The site on this target, a bacterial two-component system response regulator, posed a problem of mixed chemistry. Its acidic Glu11, Glu12 and Glu15 shared a helix with nonpolar Ile13, Leu16, Ile17 and Val19, while Pro106, Phe107 and Pro109 lay alongside. A binder had to cope with carboxylates, which are costly to take out of water, right beside hydrocarbon surface, which is favorable to bury.

All structures and effects on binding were computed, not measured, each outcome reflecting how a predicted interface was judged. The binder was a nanobody, and numbering ran sequentially along each chain.

Target sequence: MKKILIVEDQEEIRELIRVTLEFDDYDIQEAPNGDEGLRKAASFRPDLILLDVMMPGGLNGLQVCQRIKSDAALKRTKVILLTARGQEADRQAGLQAGADEYLIKPFSPLELMKVIGKVIR

Starting nanobody: EVQLVESGGGLVEAGGSLRLSCVASGLTSGILAMAWFRQVPGQEREFVSHINWSVGRTYYADSVKGRFTISRDNAKNAMYLQMNELKPDDTAVYYCAASLVITSDLDRPDRYAFWGQGTQVTVSS

The predicted pose of the binder on its target:
Amino acid sequence: MKKILIVEDQEEIRELIRVTLEFDDYDIQEAPNGDEGLRKAASFRPDLILLDVMMPGGLNGLQVCQRIKSDAALKRTKVILLTARGQEADRQAGLQAGADEYLIKPFSPLELMKVIGKVIR
Amino acid sequence: EVQLVESGGGLVEAGGSLRLSCVASGLTSGILAMAWFRQVPGQEREFVSHINWSVGRTYYADSVKGRFTISRDNAKNAMYLQMNELKPDDTAVYYCAASLVITSDLDRPDRYAFWGQGTQVTVSS
Repeated sequence: MKKILIVEDQEEIRELIRVTLEFDDYDIQEAPNGDEGLRKAASFRPDLILLDVMMPGGLNGLQVCQRIKSDAALKRTKVILLTARGQEADRQAGLQAGADEYLIKPFSPLELMKVIGKVIR
Repeated sequence: EVQLVESGGGLVEAGGSLRLSCVASGLTSGILAMAWFRQVPGQEREFVSHINWSVGRTYYADSVKGRFTISRDNAKNAMYLQMNELKPDDTAVYYCAASLVITSDLDRPDRYAFWGQGTQVTVSS
């Protein structure tokens, strides 16, 4: 059973992602911000993190991605960044931080499942 | 293709109540959220309320909080809007809409792919 961590500050998006993923056999955890995301990444050891770039208040998604990819215990963890339209600079920064793929909001359940299949199957 | 049919509109005195229904048919398995919008002639569609289709979490425009209640019945593929304490400013055509995308801005009409024909609500003073 693949382990997926959803790191997203907007509760509505987090809920829609979870509902989409519950059609498959995933072990799912959620975090509402970057700091909790890092803490849960360390304890849960996910196969995949779905990680929003724009999270206010603390660590943003690029910073979280860089820390995950720099952690030897998590080096095999895949990261998909969730970005807003028109943020090409975030794409380049995500590649520099080591993200495996990214997905532009808004997206469909099919688009989400296709990107997940690229990185953990 | 999703088809949406509203019902329950009508004429009501200020302070009164109405209950709107929206029945979804067709390829409904992809619906992630449903919403009510309303429109006064010459104005853009205004967000009223939306509901997460699977979990049932609800969201309201400030102008209707405490007076309107959105609900759904997944077995009937139906969504409802209970409108209490109606005011003349609530007079509009009410539309139901369905969204098939993951997004946080479900108060925007362009997030909804499917729309009903609308039902008129008229509140007299």

In trial 1, under N52L+V55T, predicted binding to the target was better. The starting design had no reliable placement, whereas this one settled with CDR2 against the acidic helix. Binder Leu52 lay against target Glu15 and Leu16, and binder Thr55 touched Glu15 and hydrogen-bonded to it. Added hydrocarbon and a hydroxyl for the carboxylate were both plausible gains, though their effects were not separated. The pair became the running best.

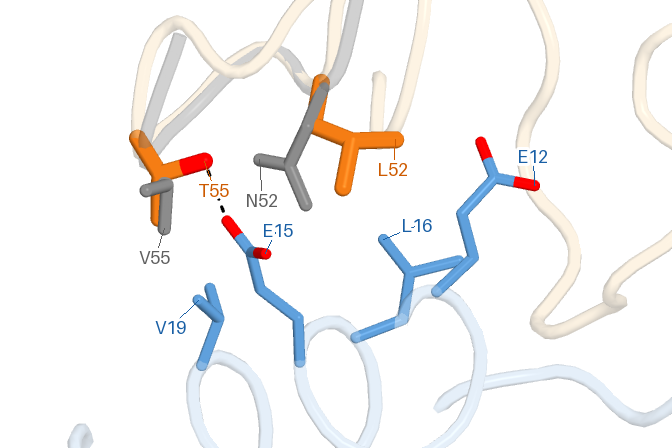
N52L+V55T, with old side chains in gray, new ones in orange, and target Glu12, Glu15, Leu16 and Val19 in blue. The close-ups each come from a single predicted structure, whose polar contacts are dashed; the text follows the consensus of the predictions, so the two can differ.

In trial 2, S104G improved predicted binding and was kept. Ser104 in the binder's CDR3 had hydrogen-bonded to target Gln10 and rested against Gln10 and Ile13, while glycine only grazed Gln10, Glu12 and Ile13. The contacts did not explain the gain; glycine may have allowed a more comfortable loop conformation.

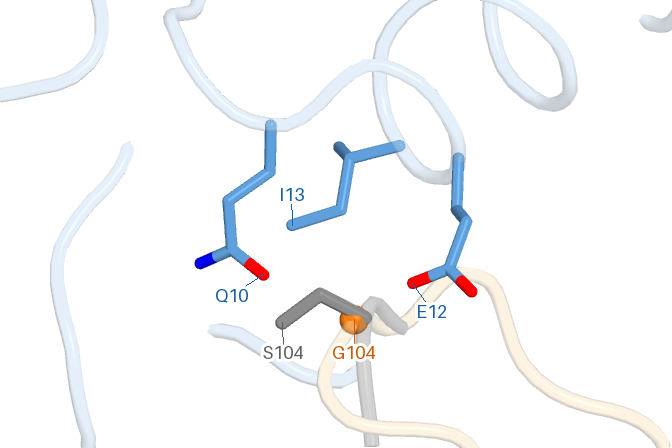
S104G beside target Gln10, Glu12 and Ile13.

The consequence of L32I+T55S, in trial 3, was weakened predicted binding. In CDR1, Ile32 kept the leucine's contact with target Pro109 and added Leu16, which binder Leu52 also picked up. Binder Ser55 retained the hydrogen bond to target Glu15 but lost the packing against it. The missing threonine methyl or the altered branching at position 32 may have outweighed the added contacts. Neither substitution was kept.

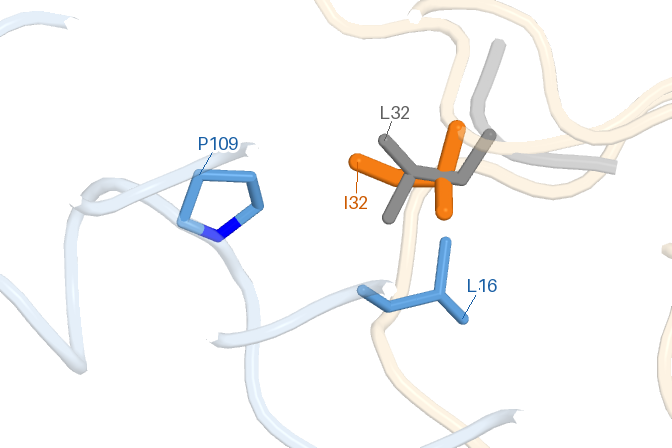
L32I with target Leu16 and Pro109.

Trial 4 tested I102M+T103M: a far worse binder by prediction, and it was dropped. In CDR3, Ile102 had nestled among target Ile13, Leu16, Ile17, Phe107 and Pro109, with a backbone-to-backbone hydrogen bond to Phe107. Binder Thr103 had only brushed target Glu12, Ile13, Leu16 and Pro106. The variant could not be placed with confidence, perhaps because long, flexible methionines fitted poorly where compact, branched residues had been.

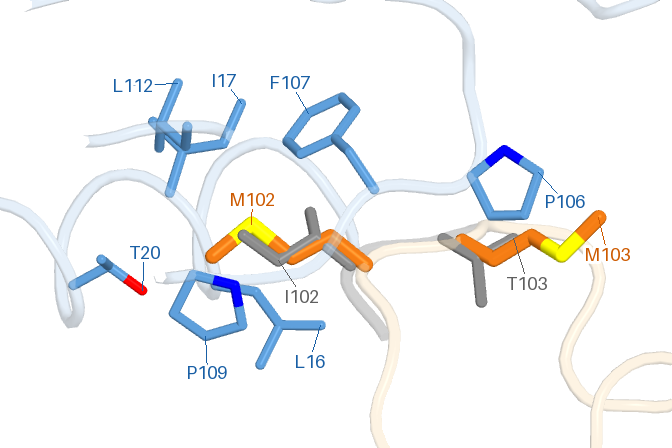
I102M+T103M among target Leu16, Ile17, Pro106, Phe107 and Pro109.

Carrying T103Y+D105L in trial 5, the binder was predicted to bind far worse than the running best. Binder Asp105 had made a backbone hydrogen bond to target Glu12, and Thr103 had lightly met the surface, but no dependable arrangement remained. Tyrosine may have crowded the interface, or losing aspartate may have reshaped CDR3. Both substitutions were discarded.

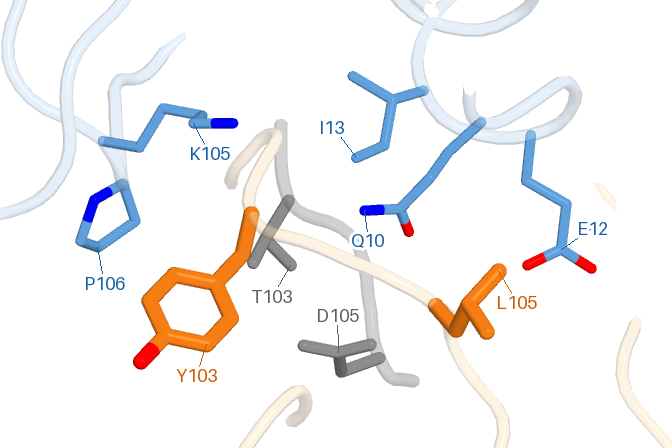
T103Y+D105L near target Gln10, Glu12, Ile13, Lys105 and Pro106.

In trial 6, the computed affinity of the Y59A+D105T variant came out behind the running best, which stood. Tyr59 in CDR2 had leaned on target Glu12, whereas alanine made no lasting contact. Binder Thr105 lost the backbone hydrogen bond to Glu12 and merely skimmed target Gln10 and Glu12. Both substitutions loosened contact with the same glutamate, so either could have been responsible.

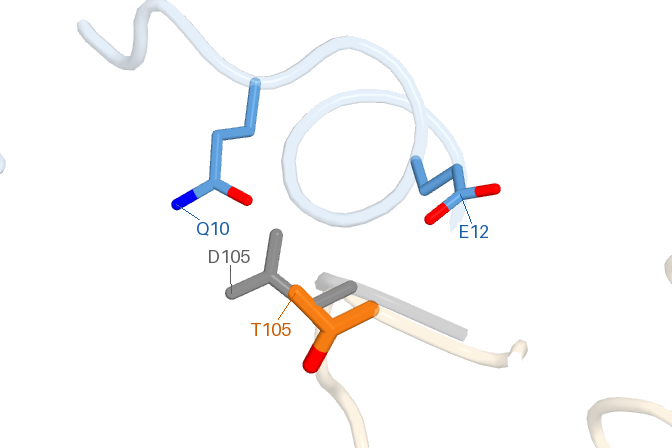
D105T next to target Gln10 and Glu12.

Under G104R+D105K, in trial 7, modelled binding was far worse, and the pair was rejected. Positive charges might have seemed suited to an acidic helix, yet the light contacts of binder Gly104 and the backbone hydrogen bond from Asp105 to target Glu12 gave way to an uncertain placement. The shape of this stretch of CDR3 probably mattered more than its charge.

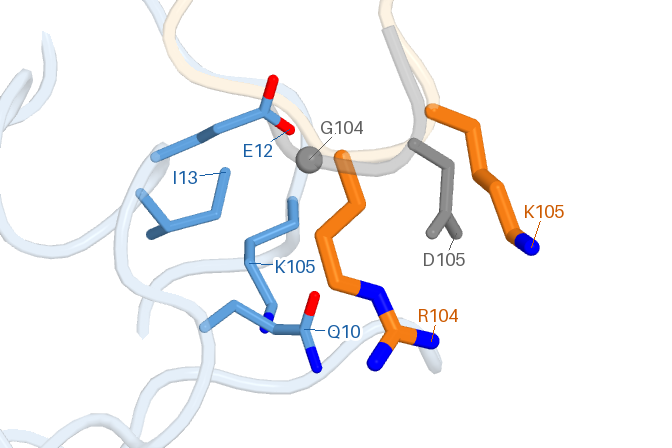
G104R+D105K with target Gln10, Glu12, Ile13 and Lys105.

In trial 8, Y59F+L106N weakened predicted binding and was set aside. Binder Phe59 still lay against target Glu12, as tyrosine had. In CDR3, Leu106 had also pressed on Glu12, but asparagine hardly reached it. This suggested that lost nonpolar packing at position 106 was the likelier cost, although the missing tyrosine hydroxyl could not be excluded.

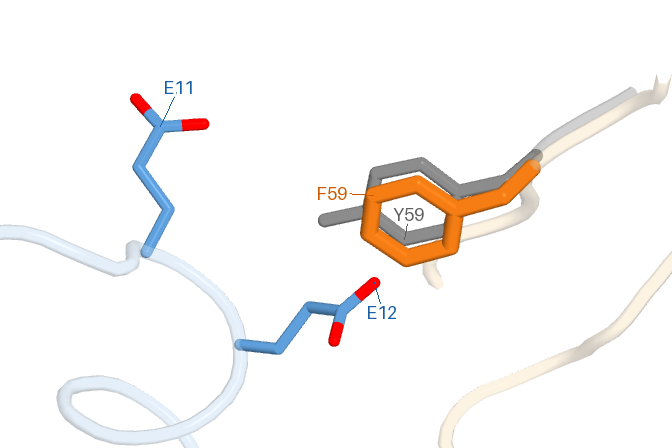
Y59F beside target Glu11 and Glu12.

The consequence of Y59Q+L100S, in trial 9, was roughly preserved predicted binding, leaving the running best in place. Binder Gln59 made only glancing contact with target Glu12, and Ser100 in CDR3 grazed target Pro109 just as leucine had. Apparently neither the aromatic ring nor this peripheral leucine was essential.

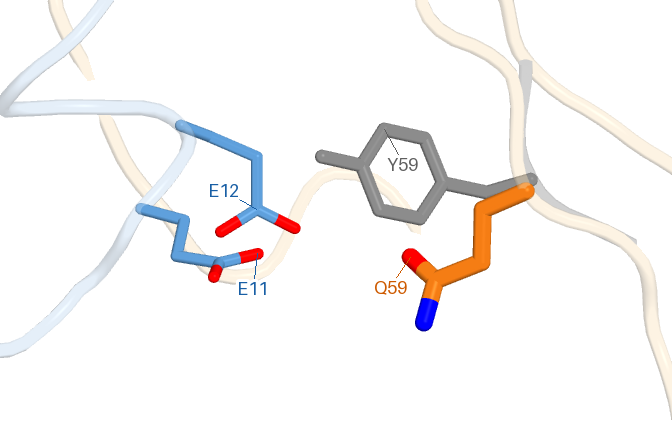
Y59Q beside target Glu11 and Glu12.

Trial 10 tested I102A: a far worse binder by prediction, and it was not kept. Cutting binder Ile102 back to a methyl side chain removed the bulk that had met target Ile13, Leu16, Ile17, Phe107 and Pro109, and no trustworthy pose remained. This single substitution isolated the position's importance and suggested that isoleucine anchored CDR3 by filling a hydrophobic pocket.

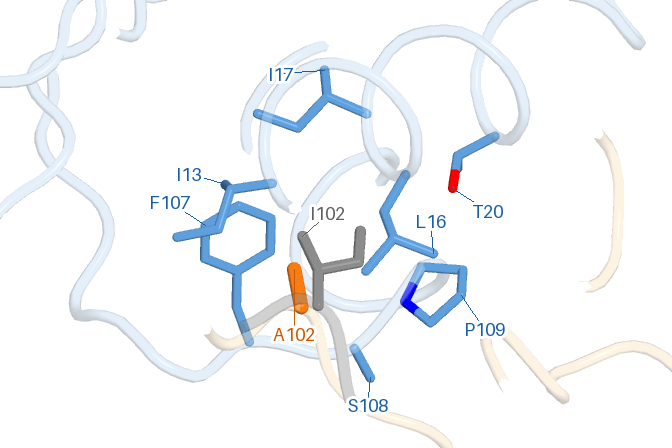
I102A among target Ile13, Leu16, Ile17, Phe107 and Pro109.

In trial 11, the computed affinity of the R57K+Y59K variant came out about even with the running best, which was retained. In CDR2, Lys57 preserved the arginine's salt bridges to target Glu11 and Glu15, while its packing shifted from Glu11 to Glu15. Binder Lys59 scarcely met target Glu12, where tyrosine had packed. Either cation seemed acceptable at position 57, and the extra charge brought no evident benefit.

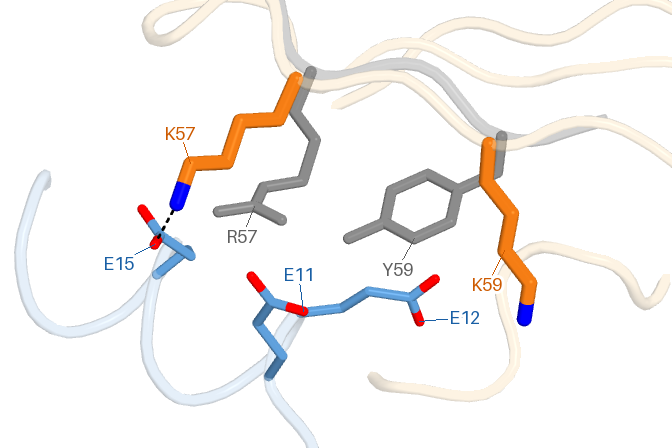
R57K+Y59K with target Glu11, Glu12 and Glu15.

Carrying L52R in trial 12, the binder was expected to bind far worse than the running best, so leucine stayed. Binder Leu52 had rested against target Glu15, but with arginine the complex was no longer well defined. Despite the nearby glutamates, this position may have been too enclosed for a long, charged side chain.

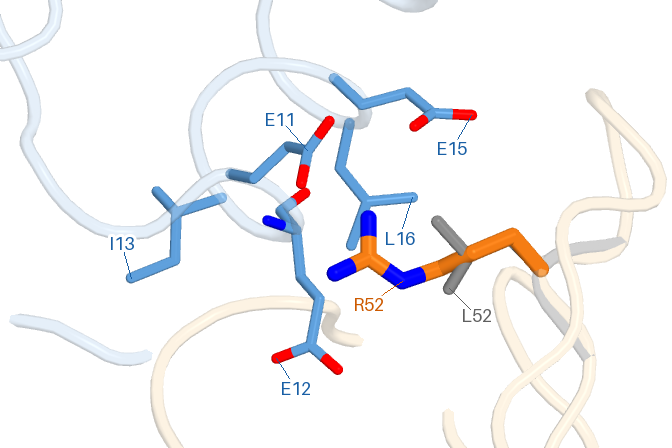
L52R, laid onto the earlier design's pose, with target Glu11, Glu12, Ile13, Glu15 and Leu16.

Under Y59N+I102W, in trial 13, predicted binding was far worse, and the pair was dropped. Binder Tyr59 had covered part of target Glu12 and Ile102 had occupied the nonpolar pocket, but the variant found no convincing placement. Since position 59 had tolerated glutamine and lysine, an oversized tryptophan was the more probable cause.

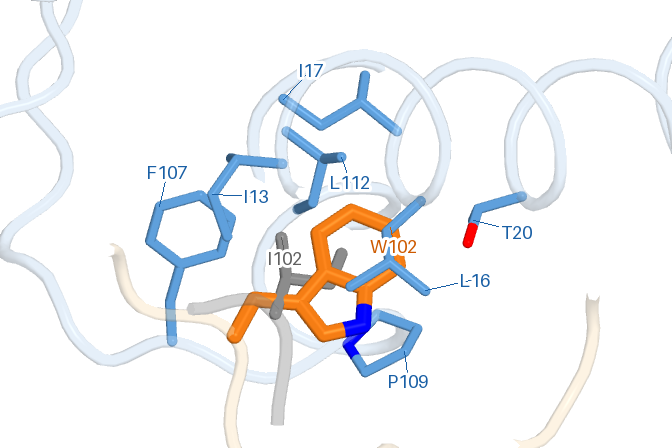
I102W among target Ile13, Leu16, Ile17, Phe107 and Pro109.

In trial 14, G30S+L106F improved predicted binding and became the running best. Position 30 in CDR1 had no persistent target contact before or after. Binder Phe106 kept the leucine's packing on target Glu12 and extended it to Leu16, while binder Leu52 lost its contact with Glu15. A broad ring covering more hydrocarbon was a reasonable explanation, though an indirect contribution from Ser30 remained possible.

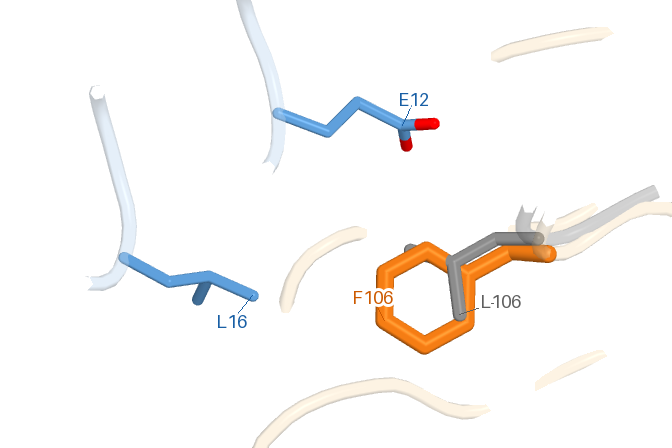
L106F with target Glu12 and Leu16.

The consequence of D107S, in trial 15, was essentially preserved predicted binding, and it was not adopted. Neither aspartate nor serine at this CDR3 position engaged the target steadily. Removing a negative charge away from the contact surface apparently offered little, even against an acidic site.

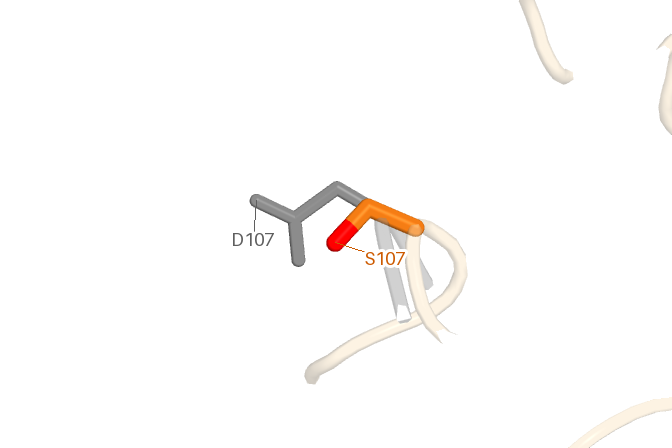
D107S, with no target residue close enough to be drawn.

Trial 16 tested T103I+F106R: a far worse binder by prediction, and it was discarded. Binder Thr103 had lightly touched target Ile13, Leu16 and Pro106, and binder Phe106 had lain across target Glu12 and Leu16. The variant had no reliable pose. Arginine may have put charge against the nonpolar Leu16, or isoleucine may have been too bulky for position 103.

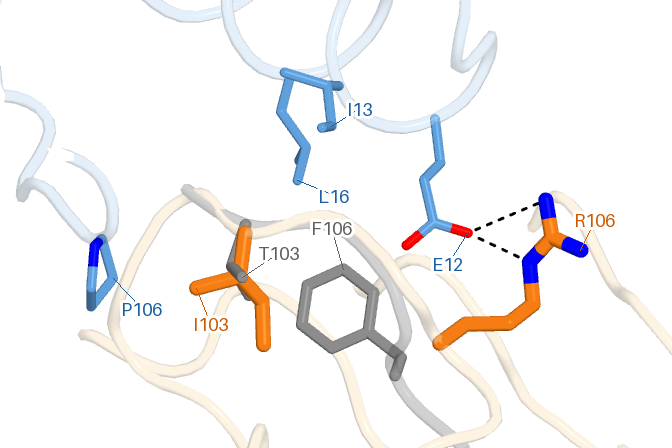
T103I+F106R near target Glu12, Ile13, Leu16 and Pro106.

Carrying R57S+F106Y in trial 17, the binder was predicted to bind much like the running best, which stayed unchanged. Binder Ser57 traded the salt bridges to target Glu11 and Glu15 for a hydrogen bond to Glu15. Binder Tyr106 maintained the packing on target Glu12 and Leu16, while binder Ile102 lost contact with target Pro109. The salt bridges thus appeared dispensable, unless tyrosine compensated for their loss.

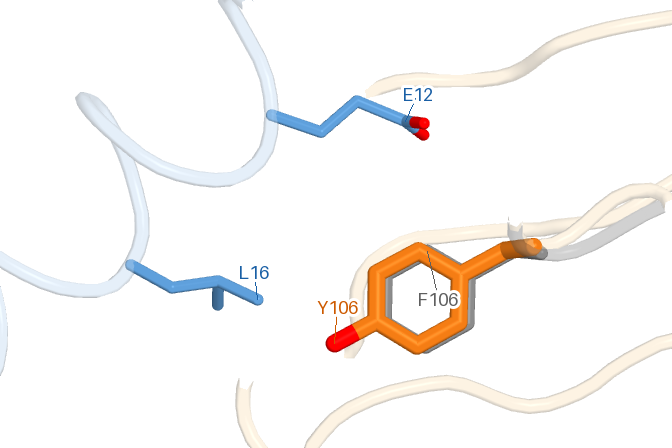
F106Y with target Glu12 and Leu16.

In trial 18, the computed affinity of the S54A+R111M variant came out far ahead of the running best, and both substitutions were kept. In CDR2, Ala54 sat against target Val19 as serine had, but without a hydroxyl beside that nonpolar side chain. In CDR3, Arg111 had made no stable target contact, whereas methionine packed against target Pro106. Both changes plausibly improved the hydrophobic match, and neither could be credited alone.

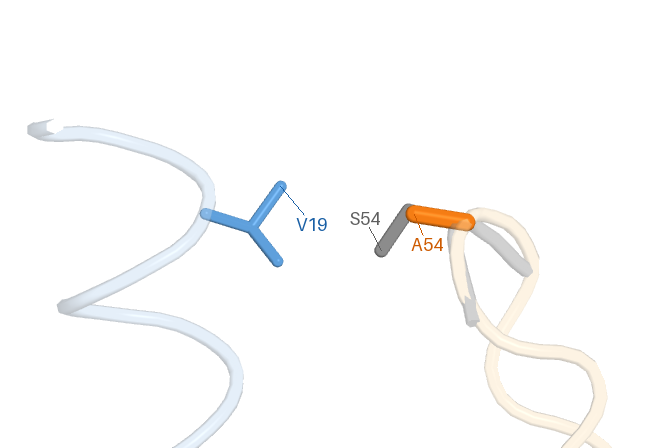
S54A beside target Val19.

That design was the overall best, carrying G30S+N52L+S54A+V55T+S104G+L106F+R111M. It had a confidently modelled interface and was predicted to bind far better than the start.

Final sequence: EVQLVESGGGLVEAGGSLRLSCVASGLTSSILAMAWFRQVPGQEREFVSHILWATGRTYYADSVKGRFTISRDNAKNAMYLQMNELKPDDTAVYYCAASLVITGDFDRPDMYAFWGQGTQVTVSS

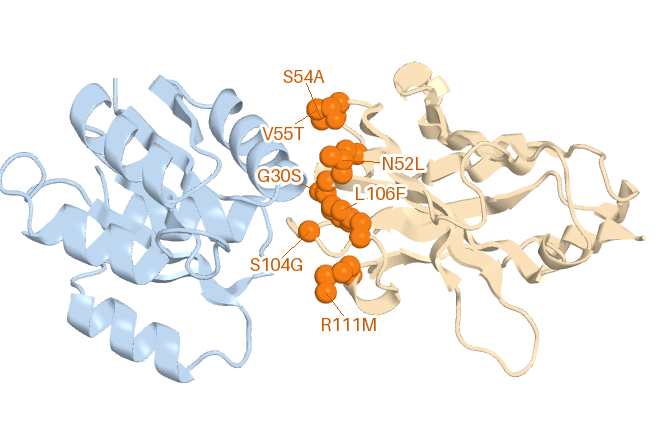
The whole final complex, with the target in pale blue, the binder in pale orange, and side chains that differ from the start as orange spheres.

The predictions favored a binder built around a medium-sized, branched hydrophobic residue at position 102. Isoleucine there met target Ile13, Leu16, Ile17, Phe107 and Pro109 and hydrogen-bonded to the Phe107 backbone. Around it they favored further nonpolar coverage: an aromatic ring at binder position 106 over target Glu12 and Leu16, and, tested together, Ala54 on target Val19 and Met111 on target Pro106. Binder Val101 on target Pro106 and Phe107, and binder Leu32 on target Pro109, completed that surface.

Along the acidic helix, the favored design relied largely on packing and hydrogen bonds. Binder Leu52 and Tyr59 ended up against target Glu12, binder His50 hydrogen-bonded to it, and binder Thr55 hydrogen-bonded to target Glu15. Binder Arg57 kept a salt bridge to Glu15, but positions 57 and 59 accepted other residues, as did binder positions 100 and 107.

The predictions argued against shrinking Ile102 or putting arginine at position 52. On evidence from paired substitutions only, they also disfavored methionine or tryptophan at binder position 102, larger residues at 103, replacement of Asp105, and asparagine or arginine at 106. They favored keeping the binder's compact Thr103, Gly104 and Asp105 stretch, and fitting the target's nonpolar surface closely over adding positive charge to meet its glutamates.